Designing an antibody Fv against a Prunus transposable element protein

The target is a transposable element protein from Prunus, possibly a single domain of it. The site is largely helical and mixes exposed hydrophobic side chains with charged ones.

Target sequence: MEQSGSKTSHAEKPEKLKGTDFKRRFLDFKMVDSKPVVKQVEDLQKIIHEILAEGMKINESFQVAFLIEKLPQNWKEFKSYLKHKRKEMSMEDLIIRLRIKEDN

Starting Fv: VH: EVQLVQSGGDLVQPGGSLRLSCAVSGFTVSSFGMTWVRQAPGRGLEWVSLIYDDGSIYYADSVKGRFTISRDNSKNTLYLQMNSLRVEDTAVYYCARGLGEYRLNQFLLYWGQGTLVTVSS VL: DIQMTQSPSALSASVGDRVTITCQASQDINKELNWYQQKPGKAPKLLIYDASYLRTGVPSRFSGGGSGTDFTFTISSLQPEDIATYYCHQGYSDRSTFGQGTKVELK

The two are predicted to dock like this:
Amino acid sequence: MEQSGSKTSHAEKPEKLKGTDFKRRFLDFKMVDSKPVVKQVEDLQKIIHEILAEGMKINESFQVAFLIEKLPQNWKEFKSYLKHKRKEMSMEDLIIRLRIKEDN
Amino acid sequence: EVQLVQSGGDLVQPGGSLRLSCAVSGFTVSSFGMTWVRQAPGRGLEWVSLIYDDGSIYYADSVKGRFTISRDNSKNTLYLQMNSLRVEDTAVYYCARGLGEYRLNQFLLYWGQGTLVTVSS
Amino acid sequence: DIQMTQSPSALSASVGDRVTITCQASQDINKELNWYQQKPGKAPKLLIYDASYLRTGVPSRFSGGGSGTDFTFTISSLQPEDIATYYCHQGYSDRSTFGQGTKVELK
Repeated sequence: MEQSGSKTSHAEKPEKLKGTDFKRRFLDFKMVDSKPVVKQVEDLQKIIHEILAEGMKINESFQVAFLIEKLPQNWKEFKSYLKHKRKEMSMEDLIIRLRIKEDN
Repeated sequence: EVQLVQSGGDLVQPGGSLRLSCAVSGFTVSSFGMTWVRQAPGRGLEWVSLIYDDGSIYYADSVKGRFTISRDNSKNTLYLQMNSLRVEDTAVYYCARGLGEYRLNQFLLYWGQGTLVTVSS
Repeated sequence: DIQMTQSPSALSASVGDRVTITCQASQDINKELNWYQQKPGKAPKLLIYDASYLRTGVPSRFSGGGSGTDFTFTISSLQPEDIATYYCHQGYSDRSTFGQGTKVELK
């Protein structure tokens, strides 16, 4: 069931990569302040899983950087901390840090 | 890919010295807290030492003054210098990495394969 | 130092049994309690951190709970590959400590 009674989806987005639908969902992914970050990370990981299952590879350090960039606005101080102080972490490291932060 | 590869285990006499190495890859050794844990044959796990990412260092009372934890960024390696060794220091020694931030739970996420130190006369 | 008292020191159970291990800290450690599995000849593996959070890839039959001084670790349906020694560990202090371990064997 495709959602979106909204007309905002009329805008055609030129695919600067190869024009696949899952790549567009990945690049357009957004987090909102009103939903728990850990749940939104799960949503992103499902998209990543689909990309990997189709044989495409996404470098882990890129996945980490991408997830950090997508953190919602109300996490901007923690996002800055991650970008400047914790540049070298695995996805596992990052998810653990996000879980701990959200529970505080 | 995070990896911790250990070396330096040996058979030594009481009073001797030995340096253990833990070469890390997939991260810079000084960017995370690093821990040594040991396990005497047939016994449980015993924490030995911790160096935080900021360089703060802690030791178990049983090794304080005899063991020195250190790291070398140019070789991306954690060390444990063990002096004045005793028979009760006989154990498999593990290096491990957590997140290593002060004020966070110090769980140990990645572990080396372990190296045996035997202290025997 | 914070002392961790783990119980029992050993147990035997059949495949499919529910296994429960307890861990008591000598002082309040909030939820900063971790559980490791160790098989003979292998390094320990972190299963649970912060009392109840499963590490990614750990089967859902493993669970943990508690806070303060009293903690539990549960395997809801023991499998043959779960035969191992389990350790609790407090990461609250700069000088962390482990429980003495619980050896889980097949009956």

All structures and binding outcomes here are computed predictions, not assay results. Numbering is sequential along each chain. Each candidate is made from, and compared with, the best design so far, called the template.

Problem: Heavy-chain L99 and F107, in CDR-H3, lie against target D93/R97 and I96 respectively. How does L99→D/F107→Y compare with the template in affinity?

Solution: It is predicted to fall far short, with no reliable binding pose. Aspartate beside target D93 may cause repulsion, though the tyrosine could also be responsible.

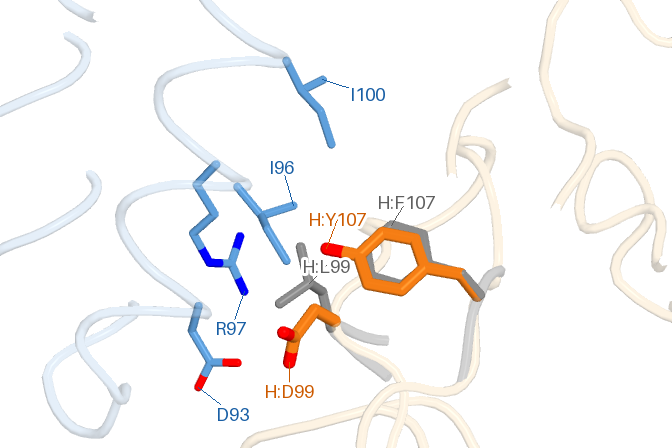
Heavy-chain L99→D/F107→Y overlaid on the template's pose near target D93, I96 and R97, with old side chains gray, new ones orange and target residues blue. The close-ups each come from a single predicted structure, whose polar contacts are dashed; some don't hold up in repeat predictions, and the text doesn't count them.

Problem: Heavy-chain Y110 in CDR-H3 hydrogen-bonds to target S90 and E92, and light-chain R55 in CDR-L2 forms a salt bridge with that glutamate. Is Y110→K/R55→Y worth pursuing?

Solution: No, predicted binding is far worse, and the Fv cannot be placed with confidence. Losing both the hydrogen bonds and the charge pairing at target E92 is a plausible cause.

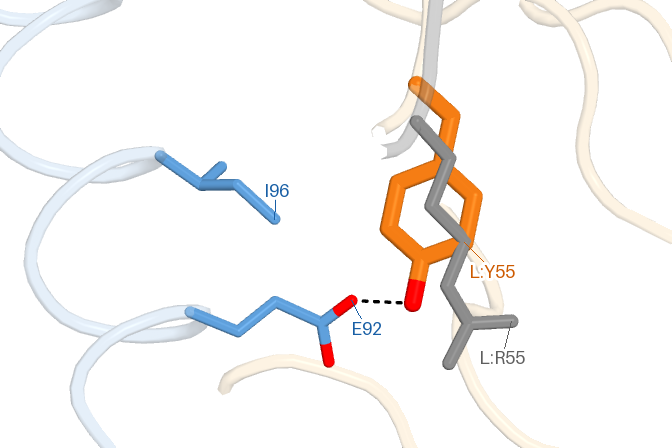
Light-chain R55→Y beside target E92 and I96.

Problem: Light-chain framework residue Y49 rests on target I96 and hydrogen-bonds to R99, while light-chain R55 pairs with target E92. Is Y49→I/R55→N harmful or helpful?

Solution: Very harmful in the model, which yields no dependable complex. Isoleucine lacks the hydroxyl and asparagine the charge, so either may remove an anchor.

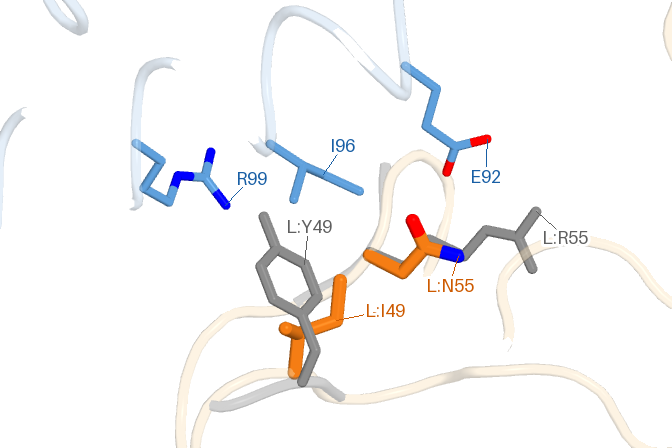
Light-chain Y49→I/R55→N overlaid on the template's pose near target E92, I96 and R99.

Problem: Heavy-chain S31 in CDR-H1 makes a backbone hydrogen bond with target R86, and heavy-chain L109 in CDR-H3 touches target E92 and I96. Does S31→N/L109→R enhance binding?

Solution: No, predicted binding drops sharply and the pose is uncertain. A long, charged arginine may fit poorly against hydrophobic target I96, though it is not tested alone.

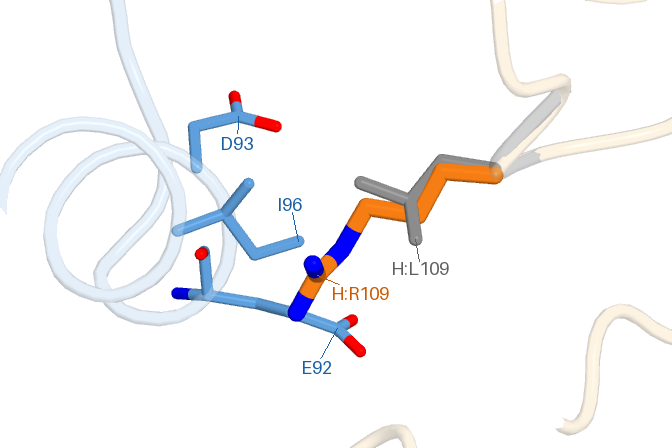
Heavy-chain L109→R overlaid on the template's pose near target E92, D93 and I96.

Problem: Heavy-chain F107 contacts target I96, and heavy-chain Y110 bonds to target S90 and E92. How does F107→Y/Y110→R compare with the template?

Solution: Its computed binding falls far short, without a trustworthy pose. A hydroxyl next to target I96 may be costly, or arginine may fail to replace the old tyrosine's hydrogen bonds.

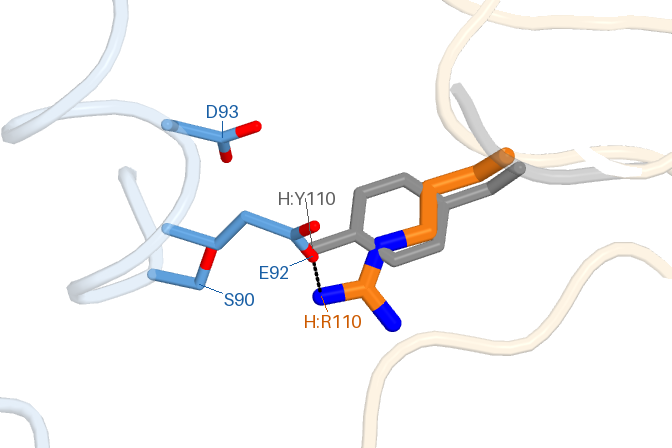
Heavy-chain Y110→R beside target S90, E92 and D93.

Problem: Heavy-chain Y102 in CDR-H3 has no lasting target contact, while heavy-chain F107 lies on target I96. Is Y102→K/F107→I worth pursuing?

Solution: Yes, it is predicted to bind better and becomes the template. The lysine makes no steady contact, and the isoleucine only grazes target I96 and I100. Elsewhere, heavy-chain L99 gains a backbone hydrogen bond to target R97, heavy-chain E101 settles against target Y81, and light-chain Y49 against target R99, although heavy-chain Y110 loses its bond to target S90. Together the mutations may let the loop seat better.

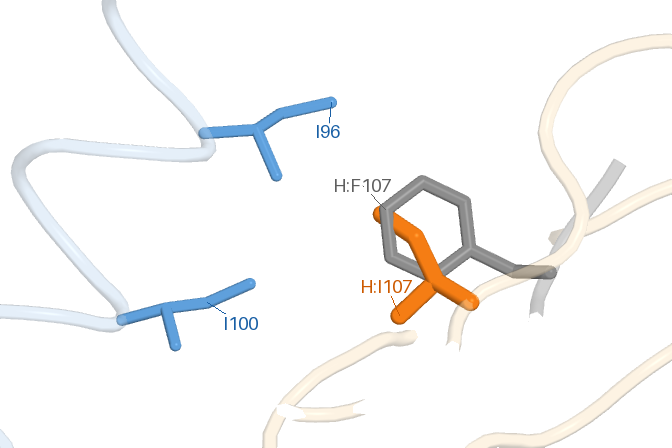
Heavy-chain F107→I beside target I96 and I100.

Problem: Light-chain Y49 touches target I96 and R99, hydrogen-bonding to the latter, and light-chain R55 pairs with target E92. Is Y49→R/R55→Q harmful or helpful?

Solution: It is predicted to be very harmful, leaving no credible pose. Arginine could repel target R99, and neutral glutamine cannot keep the salt bridge.

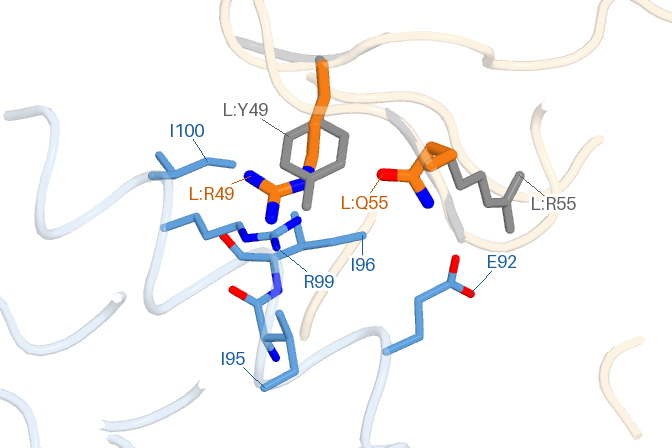
Light-chain Y49→R/R55→Q overlaid on the template's pose near target E92, I96 and R99.

Problem: Heavy-chain L109 touches target I96. Light-chain D50 in CDR-L2 meets target I100 and the like-charged D103. Does L109→V/D50→H enhance binding?

Solution: No, predicted binding is about the same, so the template stays. Valine still reaches target I96, and histidine hydrogen-bonds to target D103. That aspartate gains a salt bridge with light-chain K31 but loses its bond to light-chain Y53, so the changes may offset each other.

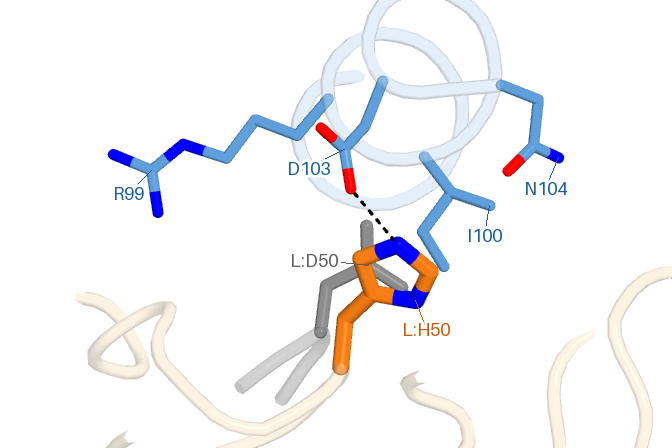
Light-chain D50→H beside target I100 and D103.

Problem: Heavy-chain E101 in CDR-H3 leans on target Y81. Light-chain Y53 in CDR-L2 touches target R99 and hydrogen-bonds to D103. How does E101→F/Y53→D compare with the template?

Solution: It falls far short in predicted affinity, with its placement unresolved. Phenylalanine may crowd the area around target Y81, and the new aspartate may repel target D103.

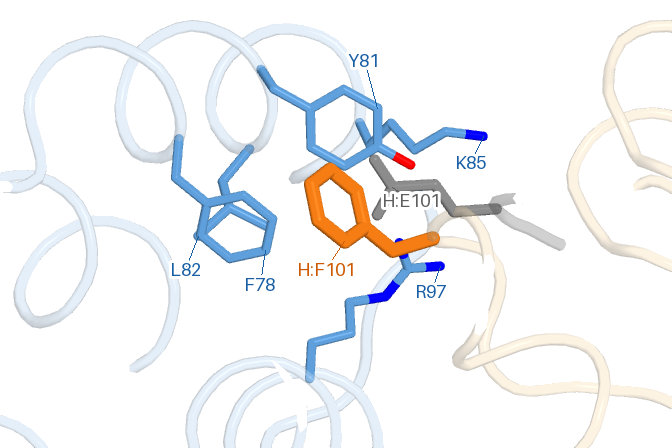
Heavy-chain E101→F overlaid on the template's pose near target Y81, K85 and R97.

Problem: Heavy-chain D53 in CDR-H2 forms a salt bridge with target K85, and heavy-chain L99 lies against target D93 and R97. Is D53→E/L99→R worth pursuing?

Solution: No, it is expected to bind far worse and has no reliable pose. Glutamate preserves the charge, so arginine beside target R97 seems the likelier, though unproven, cause.

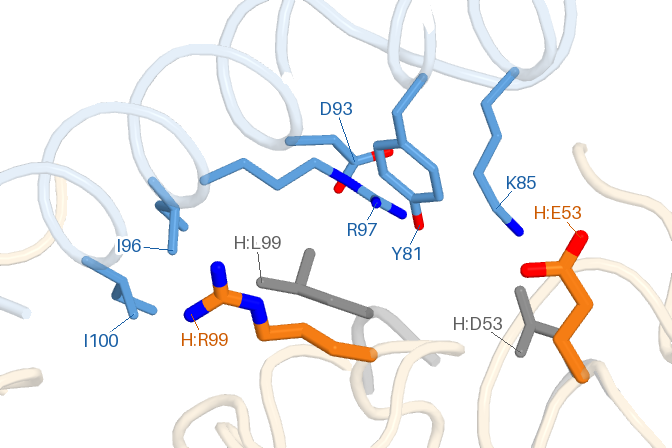
Heavy-chain D53→E/L99→R overlaid on the template's pose near target K85, D93 and R97.

Problem: Heavy-chain F27 in CDR-H1 brushes target E88, and heavy-chain L108 in CDR-H3 has no persistent target contact. Is F27→S/L108→G harmful or helpful?

Solution: Helpful in the prediction, and this becomes the template. Neither new residue engages the target steadily. Heavy-chain L104 now reaches target K101 and N104, and light-chain Y49 reaches target I100, while hydrogen bonds from heavy-chain T28 to target E88 and light-chain Y53 to target D103 disappear. Smaller residues may let the loops shift, but the contacts do not settle the cause.

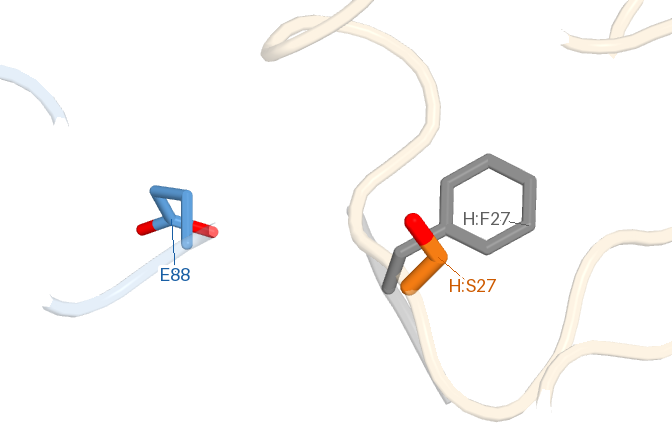
Heavy-chain F27→S beside target E88.

Problem: Heavy-chain E101 rests on target Y81, and light-chain N30 in CDR-L1 skims target D103 and N104. Does E101→D/N30→S enhance binding?

Solution: Yes, predicted binding improves, and both mutations join the template. The serine has no steady contact. The aspartate sits against target Y81 and R97, hydrogen-bonding to the first and forming a salt bridge with the second. The shorter acid probably suits the spacing in this template, though the serine may contribute too.

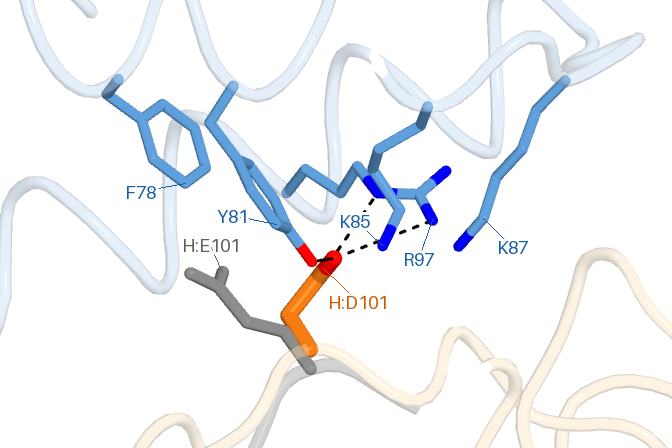
Heavy-chain E101→D beside target Y81 and R97.

Problem: Heavy-chain L104 in CDR-H3 nestles among target F78, I100, K101 and N104. Light-chain D50 adjoins target I100 and D103. How does L104→Y/D50→M compare with the template?

Solution: It falls short in predicted binding. Methionine removes the like-charge pairing, but tyrosine trades target K101 and N104 for Y81 and R97, and heavy-chain D101 loses its salt bridge to target R97. The larger ring may intrude on that pair.

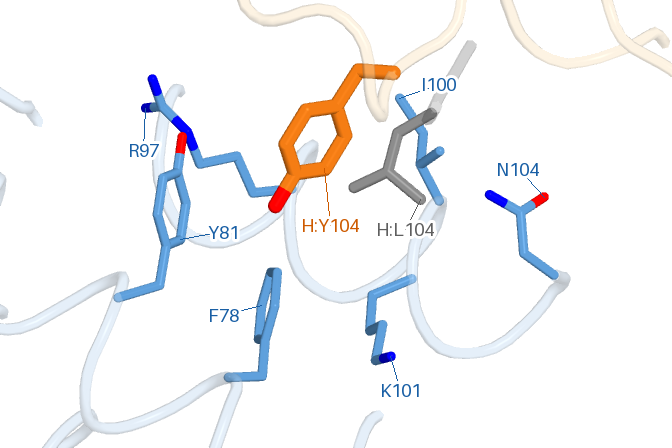
Heavy-chain L104→Y beside target F78, Y81, R97 and I100.

Problem: Heavy-chain L99 contacts target D93, I96 and R97, while heavy-chain Y110 now only brushes target E92 and D93. Is L99→R/Y110→K worth pursuing?

Solution: No, modelled binding is far worse, with no convincing pose. Every charged replacement for this leucine has fared badly, suggesting a need for nonpolar packing. The same pattern holds for the tyrosine, however, and neither is changed alone.

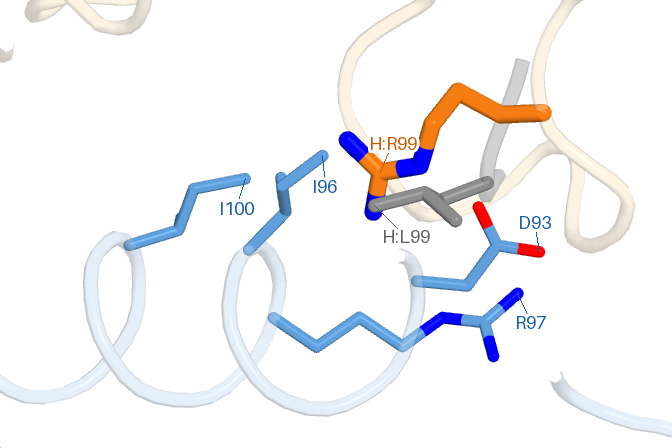
Heavy-chain L99→R beside target D93, I96 and R97.

Problem: Light-chain Y49 spans target I96, R99 and I100, hydrogen-bonding to the arginine. Light-chain T56 in CDR-L2 grazes target E92. Is Y49→W/T56→A harmful or helpful?

Solution: Very harmful to the computed complex. Alanine still grazes target E92, and tryptophan keeps the packing but loses the hydrogen bond. Heavy-chain D101 also loses packing against target Y81 and R97. Tyrosine's size and hydroxyl may both matter, consistent with the isoleucine and arginine candidates.

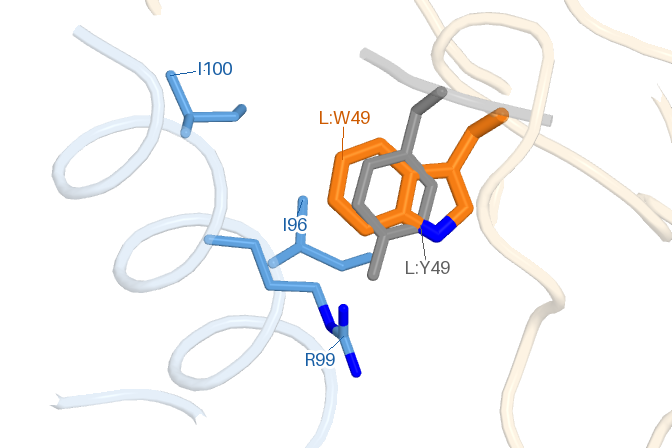
Light-chain Y49→W beside target I96, R99 and I100.

Problem: Heavy-chain S31 now lacks a steady target contact, and heavy-chain D53 pairs with target K85. Does S31→Y/D53→H enhance binding?

Solution: No, predicted binding is roughly unaltered, and the template stays. Tyrosine touches target K87 and E88 and makes a backbone hydrogen bond to target R86. That arginine also meets the histidine and pairs with heavy-chain D101. Losing the salt bridge to target K85 and packing against target M89 and N104 may cancel these gains.

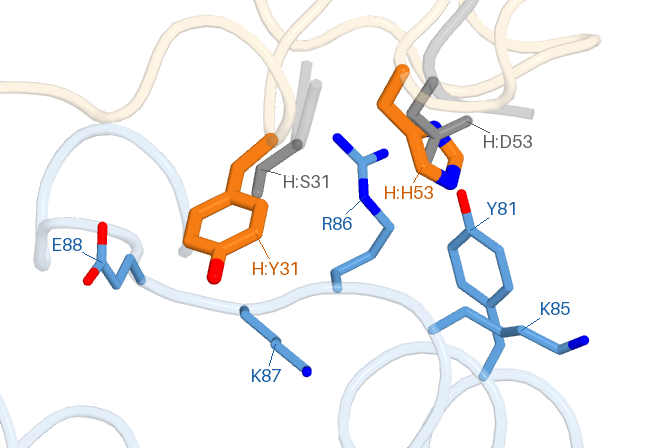
Heavy-chain S31→Y/D53→H beside target K85, R86, K87 and E88.

The best design overall carries heavy-chain F27→S/E101→D/Y102→K/F107→I/L108→G and light-chain N30→S. It is predicted to bind far better than the starting Fv, with a confidently modelled interface.

Final Fv: VH: EVQLVQSGGDLVQPGGSLRLSCAVSGSTVSSFGMTWVRQAPGRGLEWVSLIYDDGSIYYADSVKGRFTISRDNSKNTLYLQMNSLRVEDTAVYYCARGLGDKRLNQIGLYWGQGTLVTVSS VL: DIQMTQSPSALSASVGDRVTITCQASQDISKELNWYQQKPGKAPKLLIYDASYLRTGVPSRFSGGGSGTDFTFTISSLQPEDIATYYCHQGYSDRSTFGQGTKVELK

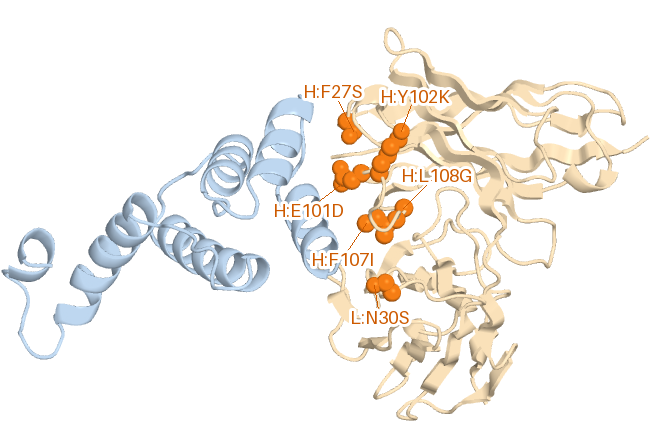
The final complex, with the target pale blue, the binder pale orange and side chains that differ from the start as orange spheres.

The predictions favor covering target I96 and I100 with aliphatic side chains at heavy-chain 99, 104 and 109 and a tyrosine at light-chain 49, which also hydrogen-bonds to target R99. Around this patch they favor complementary charges: heavy-chain D101 for target R97, heavy-chain R97 for target D93, and light-chain R55 for target E92. Smaller residues at heavy-chain 27, 107 and 108 accompany predicted gains, while heavy-chain 31 and 53 and light-chain 50 tolerate some change.

The predictions argue against charge at heavy-chain 99, 109 or 110, tyrosine at heavy-chain 104 or 107, and replacing light-chain Y49 or R55. Because every candidate pairs its mutations, each single-position preference remains an inference.